Scientist: The target is a DUF5615 domain-containing protein from candidate division MSBL1, possibly just one domain of it: MGKVKILADENVRREVVAILKNLEVNIEHVSEAGRRGLSDKKQLEYANKKGRAVLTHDADFTQISEKTENKGVIYVTKPVSAKREAKEVLDVVDSYEPKEIENLIIFVPQS

The binder is a 112-residue nanobody, numbered sequentially rather than by an antibody scheme: EVQLVESGGGLVQAGGSLRLSCVASGITIEDPILAWYRQPPGNERDWVATIGSRFISYADSVKGRFTVSRDNAKNTLYLQMNSLEPEDTATYYCWDFKNEIWGQGTLVTVSS

Backbone model:
């Protein structure tokens, strides 16, 4: 069974994505998918189609995810360094199976 | 225990080139994730590029002009900077993700 796969929304820094790719996380940035400028609903639909949890800084994603089946949401609640954000995301990928994160919102950083 | 030392900075005219080096010493770092950052005078440190065994990425402002590379035999990270602009003036730092260490920096000044 594979690990959690991630779609990073447009507010996620490219340096975070670069670190995570080098840590062997399966992550795609919306700009790489040609999905810039889509509404939160459309981005969630795309993520679901691709079997990806969404990494987001946008609280509006959490409201939409509560109303729609999804592959998980990782919500970054406050500004942190790119290093810290990458480590927090890696910890989620290492801690959850894809089935376990479905329809959940995981808040990072954890304290 | 692990130490990073940058070198190769200096004064260069716009349009010129420089190659920066970052030598790692201490314990051997397996599968390193290394980066270049830069801090323009009076500003915050900005990301420039990241290199690991799987993926290399660049900030948009330097794509096509800067190339990061690594010489594992010399335990050295390079930044080849071409077509330099005055906006590239900064202190350049290398950074190691896994050990969470910075080098002390090397100054690049690009004159018009």
């Amino acid at each position: 069974m594979g690990k959690v796969k991630i779609l990073a929304d447009e507010n996620v820094r490219r340096e975070v994505v670069a670190i995570l790719k080098n840590l062997e996380v399966n992550i795609e940035h919306v700009s790489e998918a040609g999905r810039r400028g889509l509404s939160d609903k459309k981005q969630l639909e795309y993520a679901n189609k691709k079997g990806r949890a969404v990494l987001t800084h946008d609280a509006d994603f959490t409201q939409i995810s509560e109303k729609t089946e999804n592959k998980g949401v990782i919500y970054v609640t406050k500004p942190v360094s790119a290093k810290r954000e990458a480590k927090e995301v890696l910890d989620v990928v290492d801690s959850y199976e894809p089935k376990e994160i479905e329809n959940l919102i995981i808040f990072v950083p954890q304290s | 225990e692990v130490q990073l030392v940058e070198s190769g900075g200096g004064l260069v005219q716009a349009g010129g080139s420089l190659r920066l080096s970052c030598v790692a010493s201490g314990i051997t770092i397996e599968d390193p994730i290394l980066a270049w950052y830069r801090q323009p005078p009076g500003n915050e440190r900005d990301w420039v590029a990241t290199i690991g065994s799987r993926f290399i990425s660049y900030a948009d402002s330097v794509k096509g002009r800067f190339t990061v590379s690594r010489d594992n035999a010399k335990n050295t990270l390079y930044l080849q900077m071409n077509s330099l602009e005055p906006e590239d003036t900064a202190t350049y730092y290398c950074w190691d993700f896994k050990n969470e260490i910075w080098g002390q920096g090397t100054l690049v000044t690009v004159s018009s």

How does it sit?

Colleague: All the structures and outcomes here are computed, not measured, so real binding may differ. The nanobody lies across a mostly helical surface. Its framework Y37 hydrogen-bonds to target E15, and its W47 rests against target R14 and E15. CDR1 and CDR2 cover the target between A18 and E24, while CDR3 reaches target I19, L23, K83 and K87.

Scientist: Step one makes T50→R, G52→Y and F97→K in the binder. T50 rests on target A18, G52 grazes N22, and F97 lies against I19, L23, K83 and K87. Is affinity predicted to rise or fall?

Colleague: It falls sharply, and no reliable bound arrangement emerges. A lysine probably suits neither the hydrophobic patch nor the target's own lysines, though the two bulky CDR2 replacements could also be responsible.

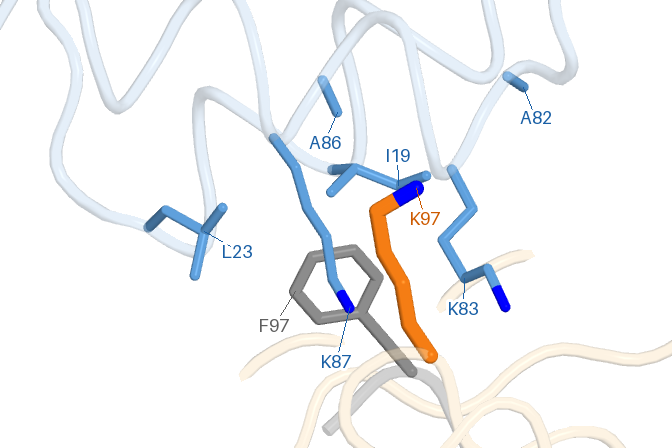
F97→K overlaid on the parent's pose near target I19, L23, K83 and K87, with the old side chain gray, the new one orange and target residues blue. The close-ups each come from a single predicted structure, whose polar contacts are dashed; a bond that most other predictions lack is treated as absent in the text.

Scientist: Back on the starting sequence, take S57→Y with F97→L. S57 only brushes target A18, and F97 has those same neighbours. Would you class the prediction as affinity-enhancing, reducing or neutral?

Colleague: Strongly reducing, with no dependable pose. Leucine stays hydrophobic but may not replace the ring's broad face, or tyrosine may crowd position 57.

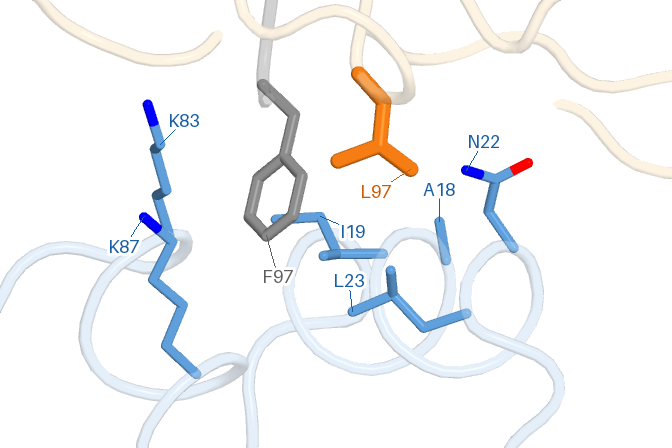
F97→L with target I19, L23, K83 and K87.

Scientist: Next come I33→V and E100→G. I33 contacts target N22 and L23, and E100 forms salt bridges with K83 and K87. True or false: predicted binding is weaker than for the parent sequence.

Colleague: True, by a wide margin, and the placement is uncertain. Both mutations remove side-chain atoms from the interface, and glycine may also loosen CDR3.

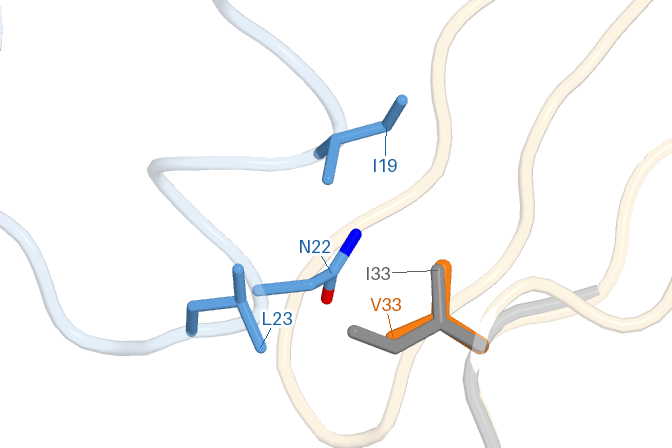
I33→V overlaid on the parent's pose, with target I19, N22 and L23.

Scientist: F97→V and E100→Y change both residues that meet target K87. Do they do anything to predicted binding?

Colleague: Yes, they weaken it greatly, leaving no trustworthy complex. Valine likely cannot span the patch that phenylalanine covers, and tyrosine removes a negative charge beside the target's lysines.

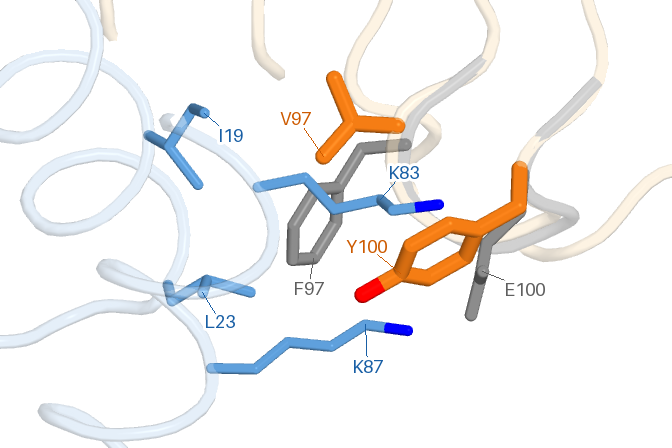
F97→V and E100→Y overlaid on the parent's pose, with target I19, L23, K83 and K87.

Scientist: Now R54→L and S57→D. R54 lies against target N22 and E24, with a backbone hydrogen bond to N22 and a salt bridge to E24. S57 skims A18. Plainly, is this expected to help or harm?

Colleague: It helps, and becomes the parent sequence. L54 keeps the packing and backbone bond without the salt bridge. D57 pairs with target R14, and binder Y58 gains a backbone hydrogen bond to R14, although E100 loses its bridge to K87. Engaging R14 plausibly outweighs the losses, but neither mutation is tested alone.

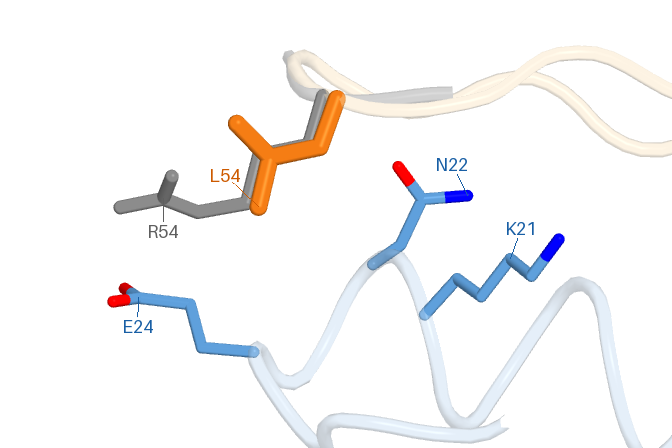
R54→L with target K21, N22 and E24.

Scientist: On that parent, consider T50→V and L54→N. T50 sits against target A18, and L54 against N22 and E24. Does the modelled variant gain or lose affinity?

Colleague: It loses affinity. V50 still meets A18, but N54 retains only the backbone bond to N22, and Y58 loses its bond to R14. The shorter reach of asparagine's carbon chain may explain the lost packing.

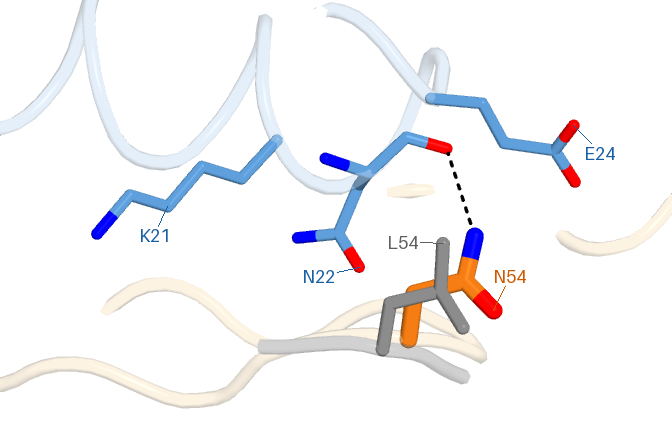
L54→N with target K21, N22 and E24.

Scientist: D57→Y and Y58→M alter the residues holding target R14, by salt bridge and backbone bond respectively. How would you categorise the prediction?

Colleague: Heavily affinity-reducing, with no convincing pose. Methionine could in principle keep a backbone bond, whereas tyrosine cannot supply aspartate's charge, so I suspect position 57.

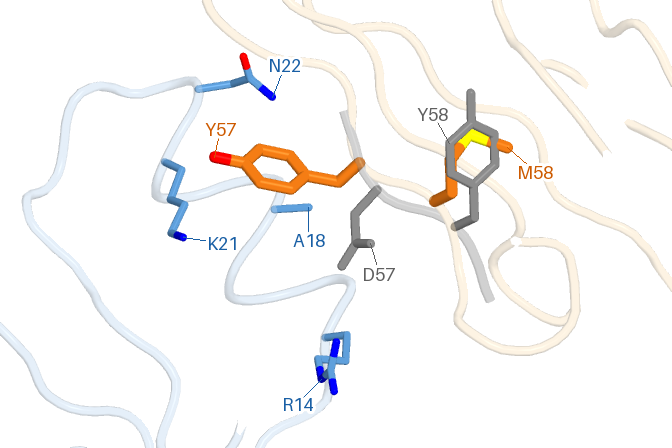
D57→Y and Y58→M with target R14, A18, K21 and N22.

Scientist: Then W95→Q and F97→D. Both rings contact target I19 and K83, and F97 also reaches L23. True or false: the binder is predicted to hold less well.

Colleague: True, far less well, and it finds no settled position. Aspartate might seem suited to nearby lysines, but two polar replacements probably leave the target's hydrophobic residues poorly covered.

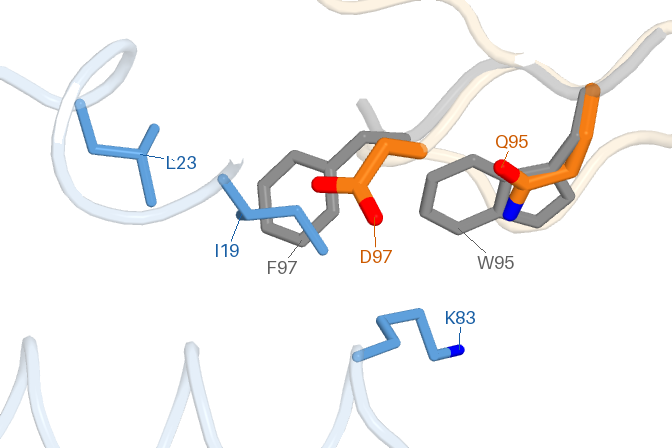
W95→Q and F97→D overlaid on the parent's pose, with target I19, L23 and K83.

Scientist: What about L54→F and E100→R? L54 meets target N22 and E24, while E100 pairs with K83. Any effect on computed binding?

Colleague: Yes, a severe weakening, without a credible complex. Arginine would put like charges together at K83, a likely penalty that leaves the effect of phenylalanine unresolved.

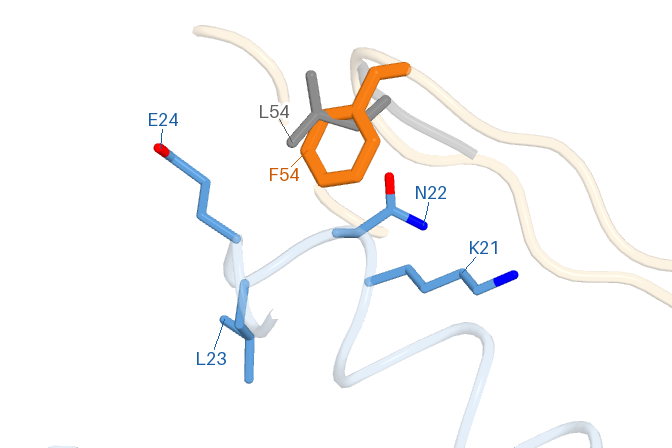
L54→F overlaid on the parent's pose, with target K21, N22, L23 and E24.

Scientist: Here are three conservative mutations: I33→L, I51→L and L54→V. I33 contacts target N22 and L23, I51 grazes N22, and L54 covers N22 and E24. Help or harm, in the prediction?

Colleague: Substantial harm. L33 trades L23 for I19, L51 has no consistent contact, and V54 keeps N22 but loses E24. Binder Y37 gains packing against target E15. Side-chain shape seems to matter, though these modest shifts don't fully explain so large a drop.

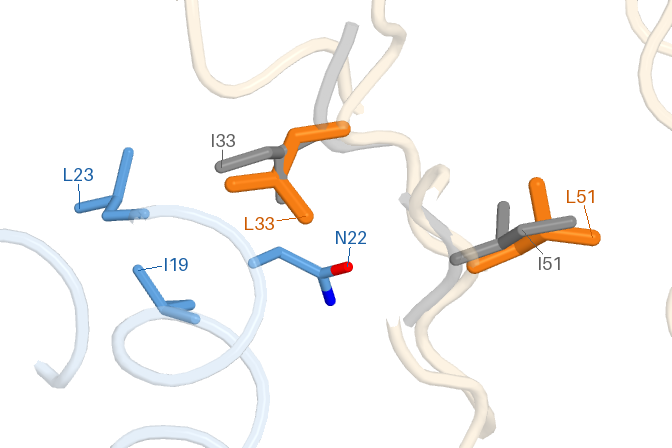
I33→L and I51→L with target I19, N22 and L23.

Scientist: Next, L54→D and F55→G. Both original residues hydrogen-bond to target N22 through the backbone. L54 also touches E24, and F55 rests on A18 and K21. Is affinity expected to go up or down?

Colleague: Far down, and the binding position is unclear. Glycine strips away the ring covering the helix, and aspartate may repel target E24.

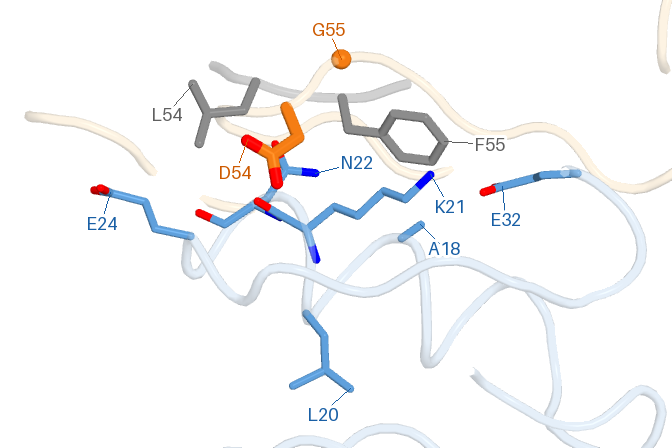
L54→D and F55→G overlaid on the parent's pose, with target A18, K21, N22 and E24.

Scientist: Categorise the prediction for I33→L, T50→Q and G52→S. I33 adjoins target N22 and L23, T50 rests on A18, and G52 just reaches N22.

Colleague: Strongly affinity-reducing, with no reliable arrangement. Positions 50 and 52 both grow, perhaps crowding the helix, but L33 also appears in the unfavourable conservative trio.

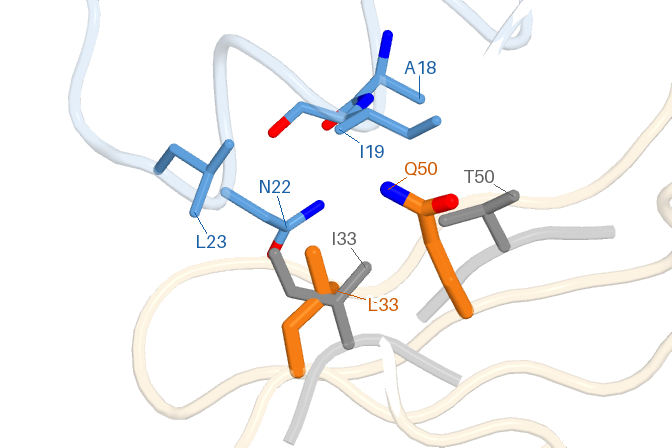
I33→L and T50→Q with target A18, I19, N22 and L23.

Scientist: Take E30→S and E100→D. E30 has no lasting target contact, while E100 leans on target K83 and forms a salt bridge with it. True or false: predicted binding gets weaker.

Colleague: False, it gets stronger, and both mutations enter the parent sequence. S30 stays clear of the target, and D100 touches K83 without the salt bridge. The contacts don't explain the gain, though they suggest that bridge is dispensable.

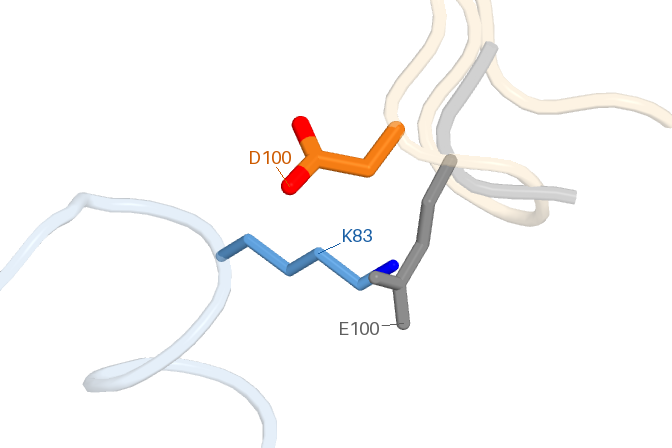
E100→D with target K83.

Scientist: In this parent, I33 contacts target I19, N22 and L23, and Y58 has its backbone bond to R14. Do I33→V and Y58→V change predicted binding at all?

Colleague: Yes, they weaken it. V33 keeps I19 and N22 but loses L23, and V58 only grazes R14. Isoleucine's extra carbon may provide the reach to L23, but either loss could matter.

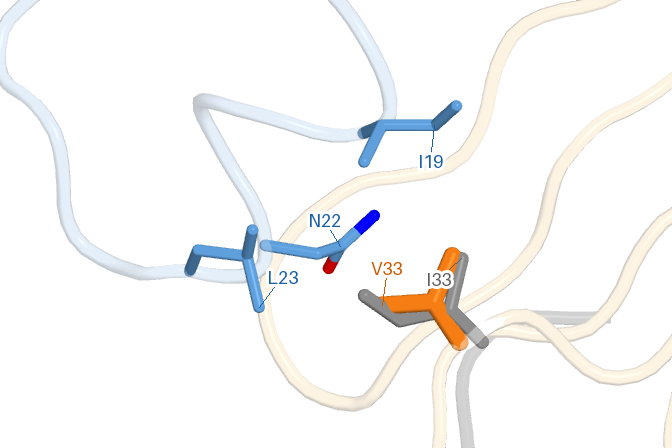
I33→V with target I19, N22 and L23.

Scientist: Now I33→S, T50→S and L54→N. I33 has those same neighbours, T50 meets target A18, and L54 meets N22 and E24. Are they expected to help or harm?

Colleague: They harm greatly. The serines scarcely reach N22 and A18, and N54 has no stable contact. Binder F55 and D57 gain packing on target N22 and R14 respectively, but backbone bonds from F55 to N22 and F97 to K83 disappear, as does D100's contact. Losing nonpolar bulk probably unsettles the whole interface.

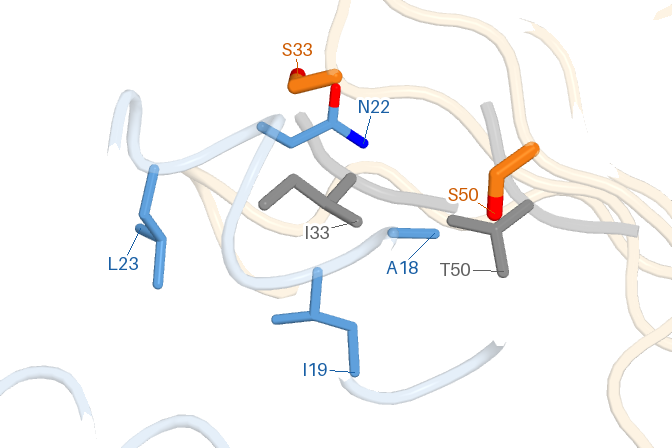
I33→S and T50→S with target A18, I19, N22 and L23.

Scientist: Consider F55→E and N99→W. F55 covers target A18 and K21 and bonds to N22, while N99 brushes K83. Does predicted affinity grow or shrink?

Colleague: It shrinks. E55 keeps the K21 contact and backbone bond but loses A18, with no salt bridge in return. W99 remains peripheral, so the missing phenylalanine ring is the likelier cause.

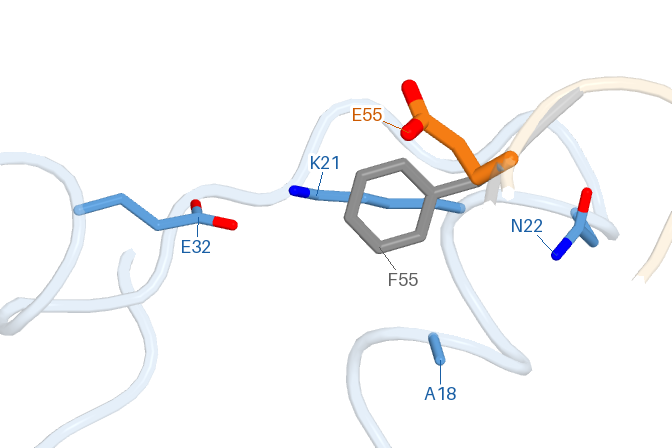
F55→E with target A18, K21, N22 and E32.

Scientist: How would you class the prediction for P32→R, K98→E and N99→L? P32 makes no persistent contact, K98 has a backbone hydrogen bond to target K83, and N99 skims that lysine.

Colleague: Affinity-enhancing, so all three join the parent sequence. The contacts stay essentially unchanged and offer no explanation. Reversing the charge at 98 may suit the target's nearby lysines, but no step isolates that mutation.

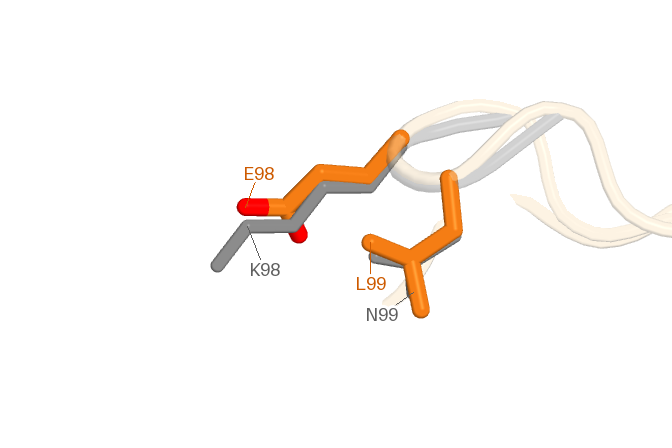
K98→E and N99→L, with no target residue close enough to be drawn.

Scientist: Next, I51→Q, G52→Q and F97→Q. The first two positions graze target N22. F97 contacts I19, L23, K83 and K87, with a backbone bond to K83. True or false: modelled binding declines.

Colleague: True, steeply, with no dependable complex. Glutamine probably covers the hydrophobic patch poorly, consistent with the other replacements of F97, although crowding in CDR2 could contribute.

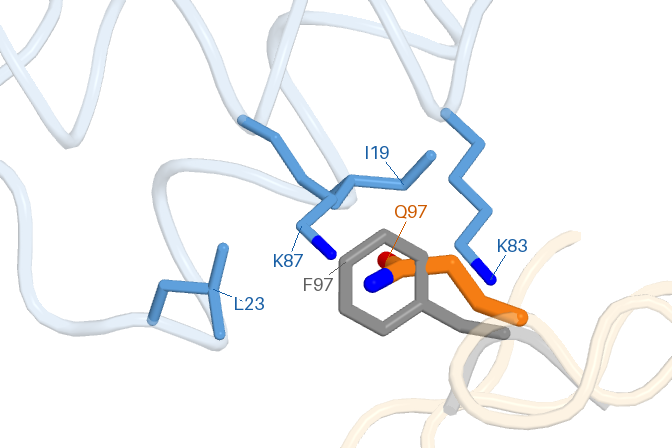
F97→Q overlaid on the parent's pose, with target I19, L23, K83 and K87.

Scientist: D57 forms a salt bridge with target R14, and L99 lightly touches K83. Do D57→H and L99→S affect predicted binding?

Colleague: Yes, they weaken it drastically, and the pose becomes uncertain. Histidine, like tyrosine, offers R14 a ring instead of a negative charge. That seems the likelier cause, given how little L99 touches.

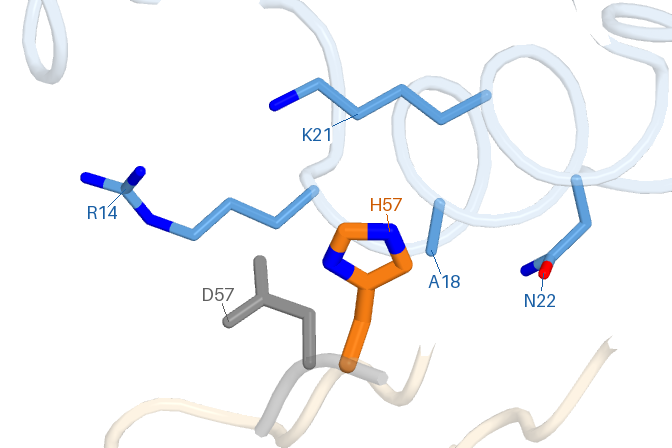
D57→H with target R14, A18, K21 and N22.

Scientist: Which design comes out best overall?

Colleague: The one carrying E30→S, P32→R, R54→L, S57→D, K98→E, N99→L and E100→D. It is predicted to bind far better than the start, with a confidently modelled interface: EVQLVESGGGLVQAGGSLRLSCVASGITISDRILAWYRQPPGNERDWVATIGSLFIDYADSVKGRFTVSRDNAKNTLYLQMNSLEPEDTATYYCWDFELDIWGQGTLVTVSS

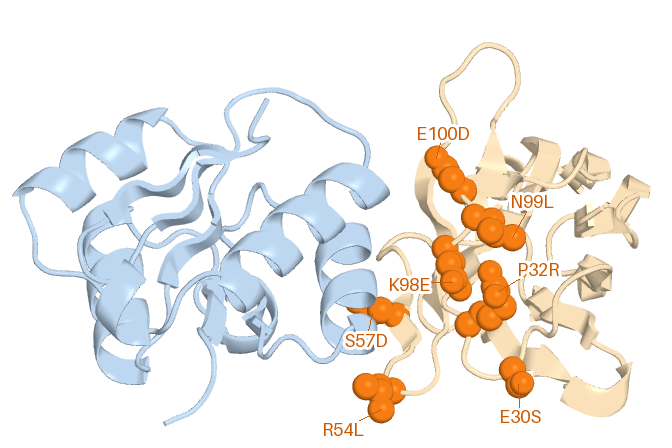
The whole final complex, with the target pale blue, the binder pale orange and side chains that differ from the start as orange spheres.

Scientist: So what does this target want from a binder?

Colleague: The predictions favor a hydrophobic centre with acidic edges, though mutations always come in groups, so individual credit is inferred. Keep binder I33, W95 and F97 over target I19, with I33 and F97 also reaching L23. Every variant replacing F97 fares much worse, even with leucine. Along target A18 to E24, they favor compact T50 and G52, leucine at 54 and aromatic F55, with backbone bonds to N22.

Target R14 suits acidic partners: binder D57 and D60 both bridge to it, despite binder K63 nearby. Framework Y37 and W47 hold target E15. Around target K83 and K87, the favored CDR3 carries E98 and D100, without needing a salt bridge. Avoid shrinking the hydrophobic contacts or making them polar, and be wary of bulk at 50 or 52, rings at 57, and positive charge facing the target's lysines.